# Mutating a nanobody against an Arm DNA-binding domain

The surface covered by this nanobody was a stretch of β-strands and adjoining loops on an Arm DNA-binding domain-containing protein from Enterobacteriaceae. It offered aromatic and aliphatic side chains, exposed backbone and a few charges, which the binder met with its CDR2 and CDR3 loops.

Target: MPPEEQKIINNQMIKSLEARSKPYKFSIGRGLFLLVNPTGSKCWRMKYRINGKEKSIAFGTWPDVTIN

Starting nanobody: QVQLQESGGGLVQAGGSLRLSCAASGRGFSSYDFGWFRQAPGKEREFVAAIIRHFGLTKYVDSVKGRFTISRDNSKNTVYLEMNSLKPEDTAVYYCGATKKDSSKIDETKLYSYWGQGTQVTVSS

Nobody measured binding here: all structures and outcomes came from computational prediction. Residues are numbered sequentially along each chain, without an antibody numbering scheme. Every mutation was in the binder, and each mutant was built on and compared with the current lead, initially the starting nanobody.

## Gly56Pro and Leu57Tyr

With Gly56Pro and Leu57Tyr in CDR2, the binder ended up binding far worse in the prediction. Gly56 had only grazed target Asn68, but Leu57 had nestled among target Leu32, Trp44, Phe59, Val65 and Ile67. The mutant had no reliable pose. Proline may have strained the loop, or tyrosine may have overfilled that hydrophobic pocket.

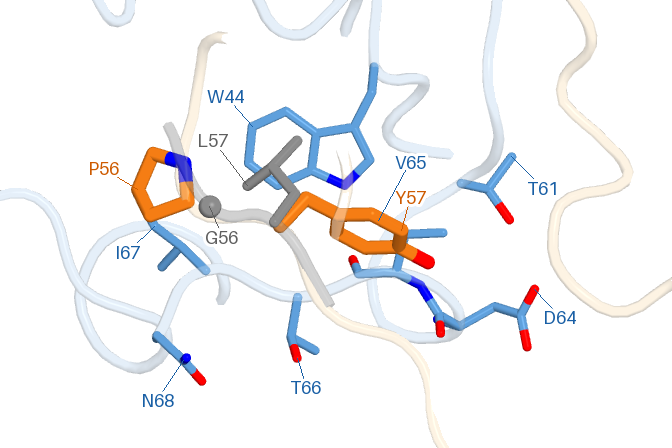
Gly56Pro and Leu57Tyr overlaid on the earlier pose near target Trp44, Val65, Ile67 and Asn68, with old side chains gray, new ones orange and target residues blue. Only one of the repeated predictions is pictured each time, with dashes for its possible hydrogen bonds; some don't hold up in repeat predictions, and the text doesn't count them.

## Ser103Arg and Ser104Thr

Next came Ser103Arg and Ser104Thr in CDR3. Predicted verdict: a loss. Arg103 merely brushed target Phe59, as serine had, while Thr104 kept its packing on Phe59 and added target Ala58. These contacts did not explain the decline.

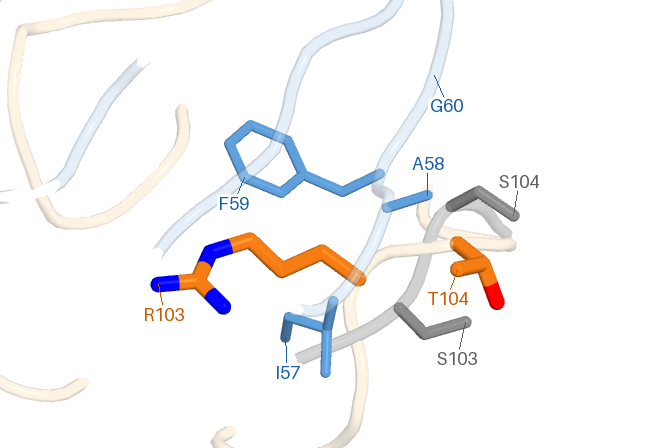
Ser103Arg and Ser104Thr beside target Ile57, Ala58, Phe59 and Gly60.

## His54Tyr and Ser103Leu

His54Tyr and Ser103Leu rendered the binder weaker in the model. Leu103 packed against target Phe59, but Tyr54 in CDR2 kept only target Met46, where histidine had also reached Phe59. Binder Phe55 lost target Arg30 too, so the new CDR3 contact may have been outweighed by disturbance in CDR2.

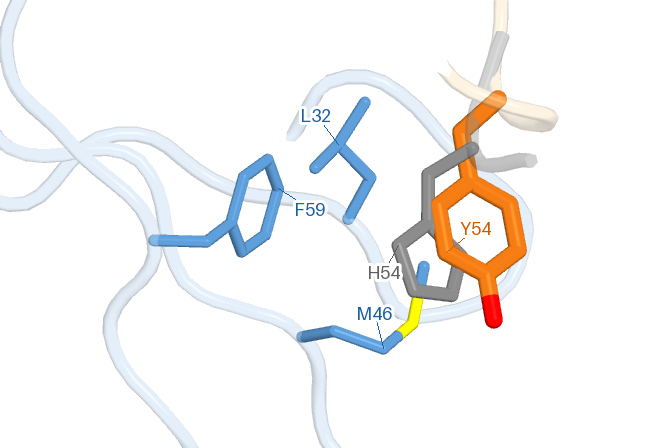
His54Tyr near target Leu32, Met46 and Phe59.

## Gly56Asn

Versus the current lead, the Gly56Asn mutant was predicted to be the stronger binder. Where glycine had scarcely met target Asn68, the backbone of Asn56 hydrogen-bonded to it. Asparagine tolerates some turn conformations usually reserved for glycine, so it may have steadied the loop without distorting it. The mutation was carried forward.

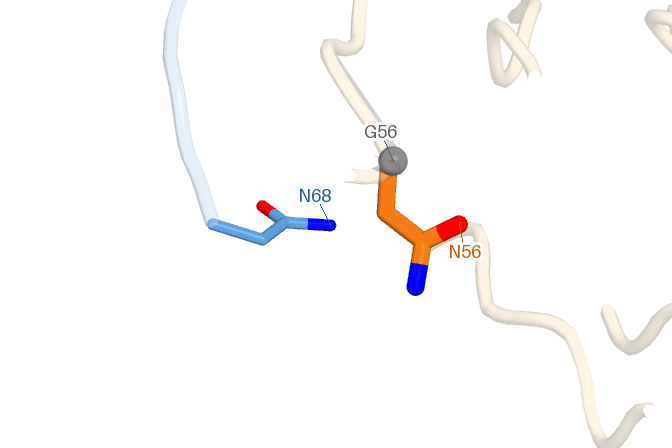
Gly56Asn next to target Asn68.

## Ile52Phe and Asp102Leu

Ile52Phe together with Asp102Leu helped predicted binding. In CDR2, Phe52 retained target Phe59 and added Val65. In CDR3, aspartate had touched only target Ile57, whereas Leu102 also covered Met46 and Phe59. Binder His54 gave up its contact with Phe59.

A larger hydrophobe and the removal of a charge from a greasy patch both made chemical sense, though their shares could not be separated. Both joined the current lead.

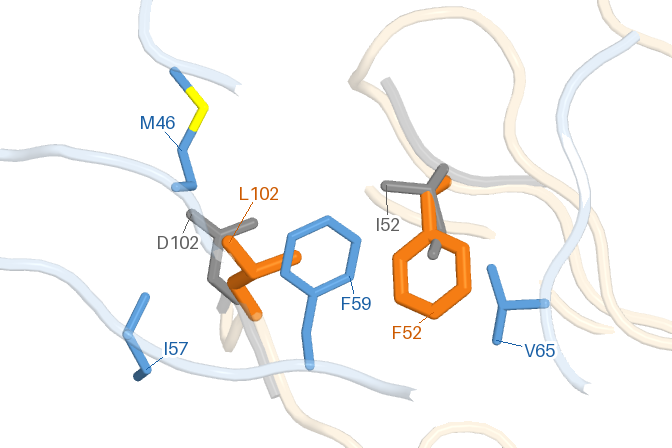
Ile52Phe and Asp102Leu against target Met46, Ile57, Phe59 and Val65.

## Leu102Gly

As for Leu102Gly, the binder ended up with poorer predicted binding. The packing on target Met46, Ile57 and Phe59 shrank to a glancing touch on Ile57. Glycine, like leucine, is uncharged, so the position apparently needed nonpolar bulk and not just the absence of a charge.

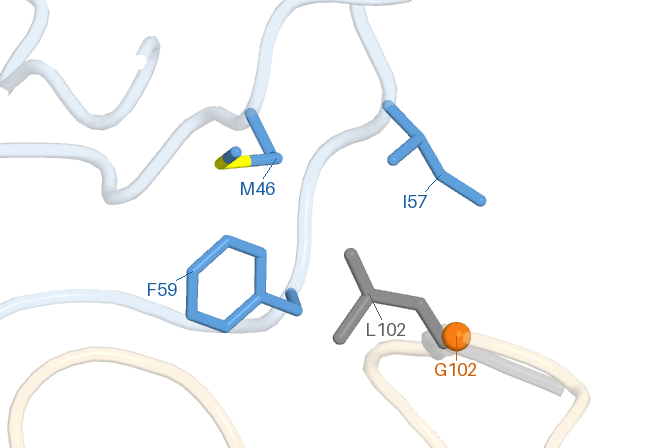
Leu102Gly beside target Met46, Ile57 and Phe59.

## Phe55Ile and Thr58Ile

Phe55Ile and Thr58Ile were tried together in CDR2. Computed verdict: a loss. Phe55 had spanned target Ile28, Gly29, Arg30 and Leu32, but isoleucine reached only Leu32. Ile58 preserved the backbone hydrogen bond with target Thr66 and added packing on Asn68. Binder Asn56 bonded backbone to backbone with Asn68, while Leu102 lost target Ile57. Removing the broad, flat ring at 55 was the likeliest cost.

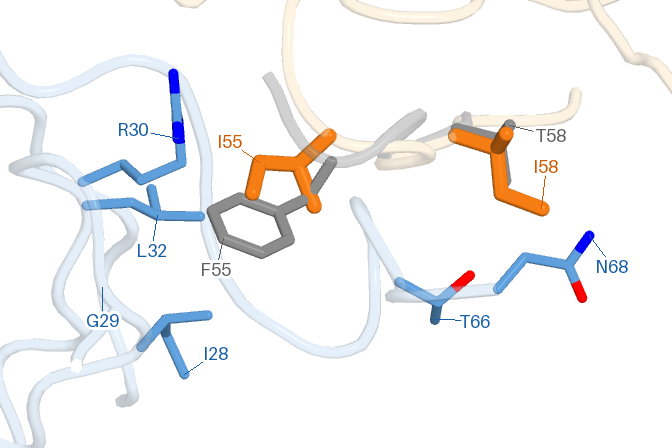
Phe55Ile and Thr58Ile with target Ile28, Gly29, Arg30, Leu32, Thr66 and Asn68.

## His54Phe

His54Phe left the binder neither more nor less potent in the prediction. Either ring rested on target Met46, suggesting that histidine's polar atoms mattered little there. Binder Asn56, Thr58 and Ile70 made new contacts with target Asn68, to no evident benefit. His54 stayed.

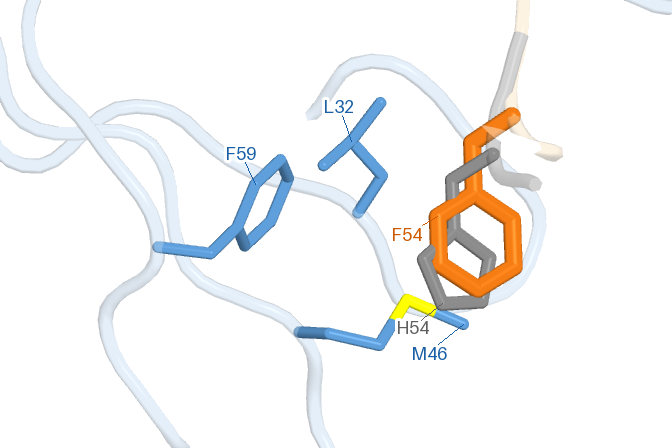
His54Phe near target Leu32, Met46 and Phe59.

## Ser103His

Against the current lead, Ser103His was predicted to be the weaker binder. Serine had skimmed target Phe59, and histidine only skimmed Ile57, Ala58 and Phe59. Its neighbours fared badly: binder Leu102 lost target Met46 and Phe59, and Ser104 also lost Phe59. New contacts from binder Leu102 to target Tyr48 and from binder Phe55 to target Ile67 did not compensate. The larger side chain seemed to unseat CDR3.

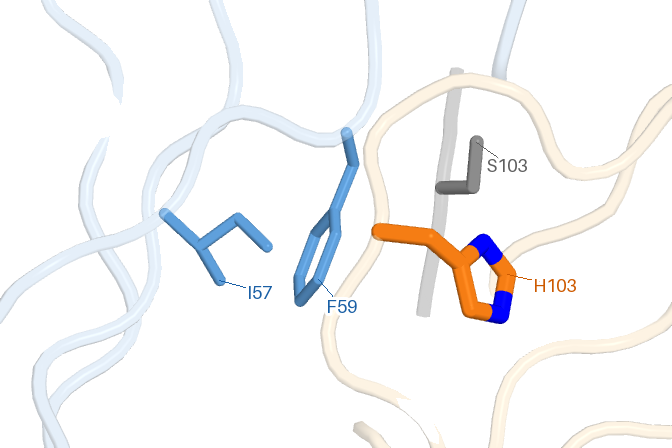
Ser103His beside target Ile57 and Phe59.

## Phe55Tyr and Ser104Phe

Binding was modelled for Phe55Tyr with Ser104Phe, and the pair helped. Tyr55 covered the same target residues as phenylalanine. Ser104 had packed only on target Phe59, whereas Phe104 lay across Ala58, Phe59, Gly60 and Thr61, although binder Leu102 slipped off target Ile57.

Alanine and glycine leave a strand's surface open for a flat ring, which suggested Phe104 as the main contributor, though it was not tested alone. Both mutations were carried forward.

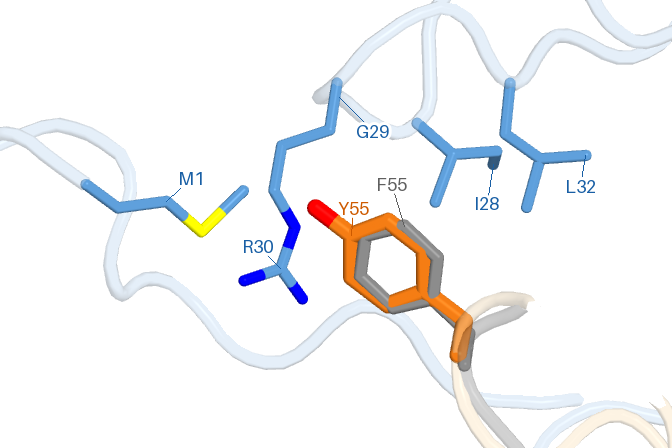
Phe55Tyr against target Ile28, Gly29, Arg30 and Leu32.

## Lys59Pro

With Lys59Pro in CDR2, the binder ended up far worse in predicted binding. Lysine had packed on target Asp64 and Val65 and formed a salt bridge with Asp64. The mutant could not be placed with confidence. Proline removed the charge and may also have bent the backbone beside the hydrogen bond from binder Thr58 to target Thr66, so the salt bridge's own worth remained unclear.

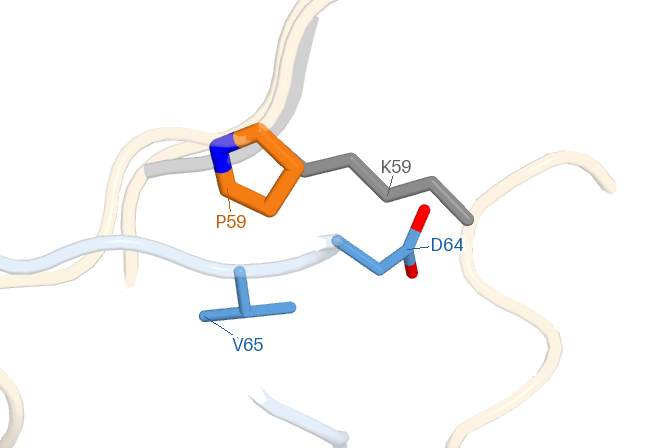
Lys59Pro overlaid on the earlier pose, beside target Asp64 and Val65.

## Leu57Arg

Leu57Arg was assessed on its own. Predicted verdict: a heavy loss. No dependable pose remained once leucine was gone from the pocket of target Leu32, Trp44, Phe59, Val65 and Ile67. Burying a long, charged side chain among hydrophobic groups is costly, which probably accounted for the result.

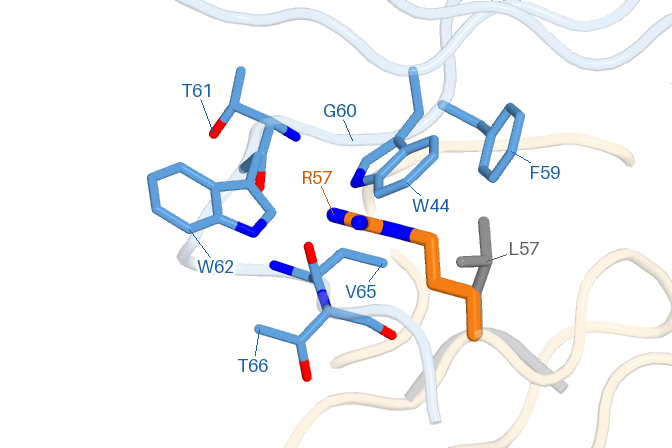
Leu57Arg overlaid on the earlier pose, near target Trp44, Phe59, Trp62 and Val65.

## Leu57Met and Ser103Ile

Leu57Met and Ser103Ile rendered the binder much less potent in the model. Methionine kept all of leucine's partners and added target Thr66. Ile103 packed on target Ile57, but binder Leu102 lost target Met46 and Phe59, and Phe104 lost target Ala58. This echoed the CDR3 disturbance seen with Ser103His, although flexible methionine may also have fitted the pocket less well than branched leucine.

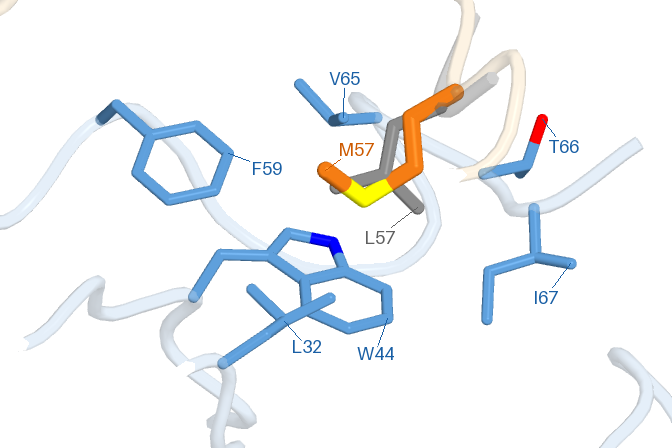
Leu57Met among target Leu32, Trp44, Phe59, Val65, Thr66 and Ile67.

## Leu57Tyr and Ser103Tyr

Versus the current lead, the mutant with Leu57Tyr and Ser103Tyr was predicted to be far weaker. The model found no convincing pose, so there were no new contacts to interpret. Tyrosine could have crowded leucine's pocket around target Trp44, or displaced CDR3 where serine had lightly touched target Phe59, or both.

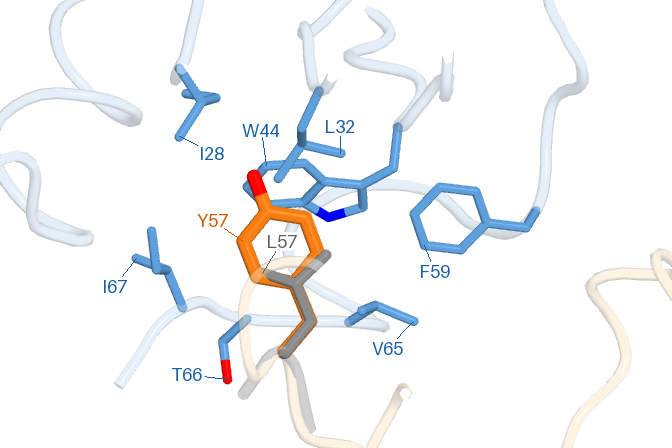
Leu57Tyr overlaid on the earlier pose, near target Leu32, Trp44, Phe59, Val65 and Ile67.

## Phe52Tyr and Tyr55Ser

Combining Phe52Tyr with Tyr55Ser hurt predicted binding badly. Tyr52 held on to target Phe59 and Val65 and hydrogen-bonded to the backbone of Phe59, while binder Asn56 gained a backbone bond with target Asn68. However, Ser55 gave up the ring's broad coverage and barely reached target Leu32 and Ile67. Binder Phe104 also lost target Ala58, Gly60 and Thr61. The added hydrogen bonds apparently could not replace so much packing.

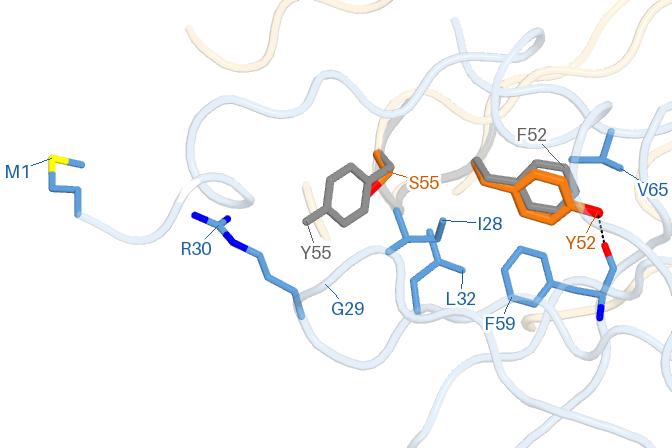
Phe52Tyr and Tyr55Ser with target Ile28, Gly29, Arg30, Leu32, Phe59 and Val65.

## Asn56Lys

As for Asn56Lys, the binder ended up weaker in the prediction. In the current lead, Asn56 only brushed target Thr66 and Asn68, whereas Lys56 formed a backbone-to-backbone hydrogen bond with Asn68. The contacts therefore did not explain the loss. Asparagine's advantage may have lain more in loop shape than in bonding to Asn68.

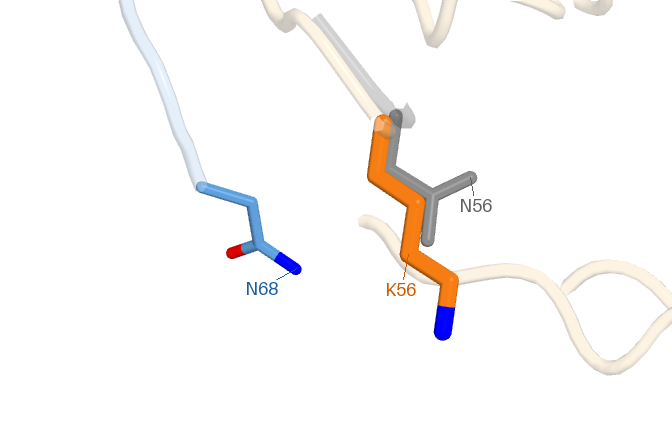
Asn56Lys next to target Asn68.

## Tyr55Phe and Thr58Ile

Tyr55Phe was paired with Thr58Ile. Computed verdict: neutral. Phe55 covered target Ile28, Gly29, Arg30 and Leu32 just as tyrosine had, and Ile58 kept the backbone bond with target Thr66 while adding packing on Asn68. Unless the effects cancelled, the hydroxyl at 55 was dispensable, and the earlier loss with Phe55Ile and Thr58Ile came mainly from the missing ring. The current lead was unchanged.

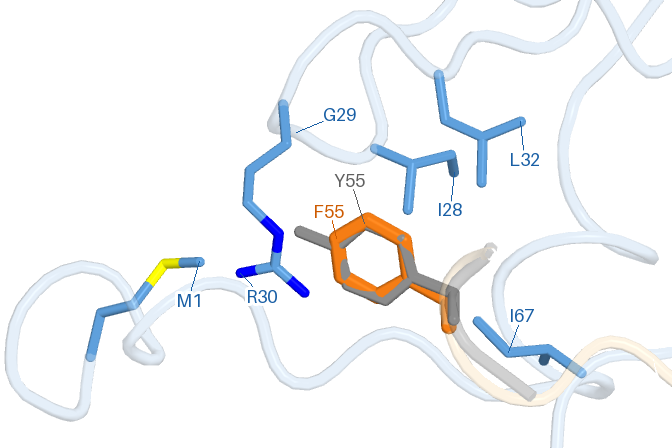
Tyr55Phe against target Ile28, Gly29, Arg30 and Leu32.

## Ser103Phe and Phe104Ile

Ser103Phe and Phe104Ile rendered the binder far less potent in the prediction. Ile104 made no lasting contact where phenylalanine had covered target Ala58 through Thr61, and Phe103 only grazed target Ile57. Binder Leu102 traded target Met46 and Phe59 for Ile57, while Thr58 picked up target Asn68. Shifting the ring by one residue seemed to cost CDR3 most of its grip.

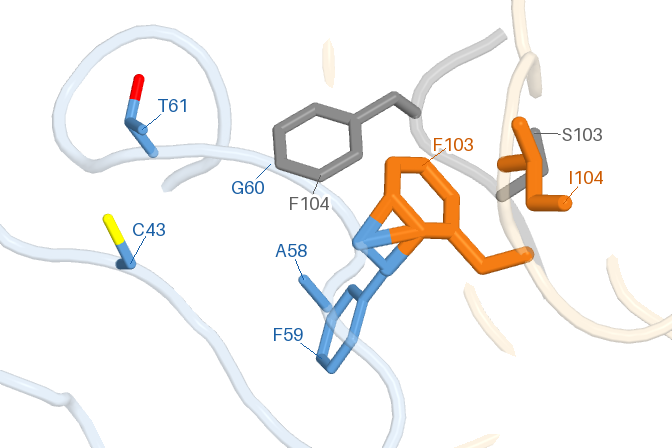
Ser103Phe and Phe104Ile near target Cys43, Ala58, Phe59, Gly60 and Thr61.

## Phe52Pro and Phe104Tyr

Binding was modelled for Phe52Pro with Phe104Tyr, which hurt it severely. The original rings had packed on target Phe59 and Val65, and on Ala58 through Thr61, respectively, and the mutant had no trustworthy pose. Proline was the more drastic change, removing a ring and constraining CDR2, but a poorly accommodated hydroxyl at 104 could not be excluded.

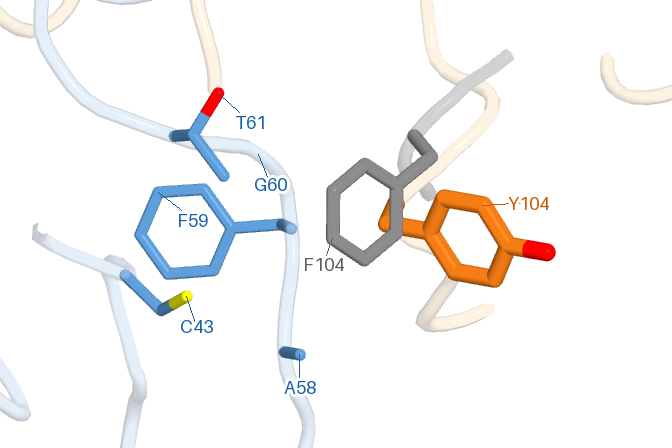
Phe104Tyr overlaid on the earlier pose, near target Cys43, Ala58, Phe59, Gly60 and Thr61.

## What the predictions favored on this target

The best design carried Ile52Phe, Phe55Tyr, Gly56Asn, Asp102Leu and Ser104Phe. It was predicted to bind far better than the starting nanobody, with a confidently modelled interface.

Final nanobody: QVQLQESGGGLVQAGGSLRLSCAASGRGFSSYDFGWFRQAPGKEREFVAAIFRHYNLTKYVDSVKGRFTISRDNSKNTVYLEMNSLKPEDTAVYYCGATKKLSFKIDETKLYSYWGQGTQVTVSS

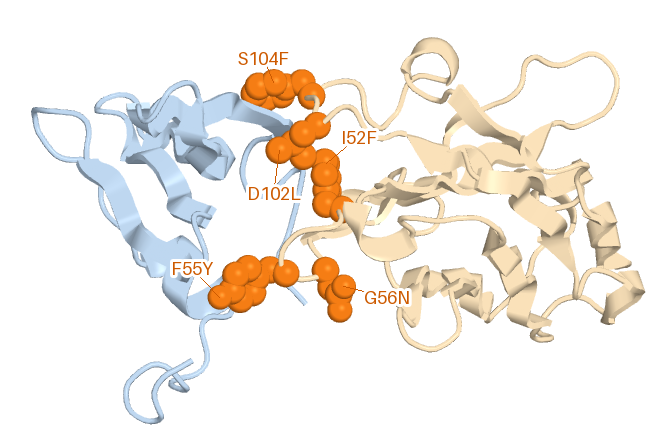
The final complex, with the target pale blue, the binder pale orange and side chains that differ from the start as orange spheres.

The predictions favored close hydrophobic packing around target Phe59, from both loops. In CDR2, that meant leucine at 57 in the pocket by target Trp44, phenylalanine at 52 against target Phe59 and Val65, and either phenylalanine or tyrosine at 55 over target Ile28, Gly29, Arg30 and Leu32. Histidine and phenylalanine served equally at 54, against target Met46. In CDR3, the preference was for leucine at 102 on target Met46 and Phe59, a small serine at 103, and phenylalanine at 104 across target Ala58 through Thr61.

At the polar edge, the favored arrangement had asparagine at binder position 56, the backbone of 58 bonded to target Thr66, and lysine at 59 paired with target Asp64.

The predictions argued against charge or extra bulk at binder position 57, larger residues at 103, stripping the side chain from 102, losing the rings at 55 or 104, and proline in CDR2, although several of these were tested only in pairs. Extra hydrogen bonds or contacts tended not to pay when established packing was lost elsewhere.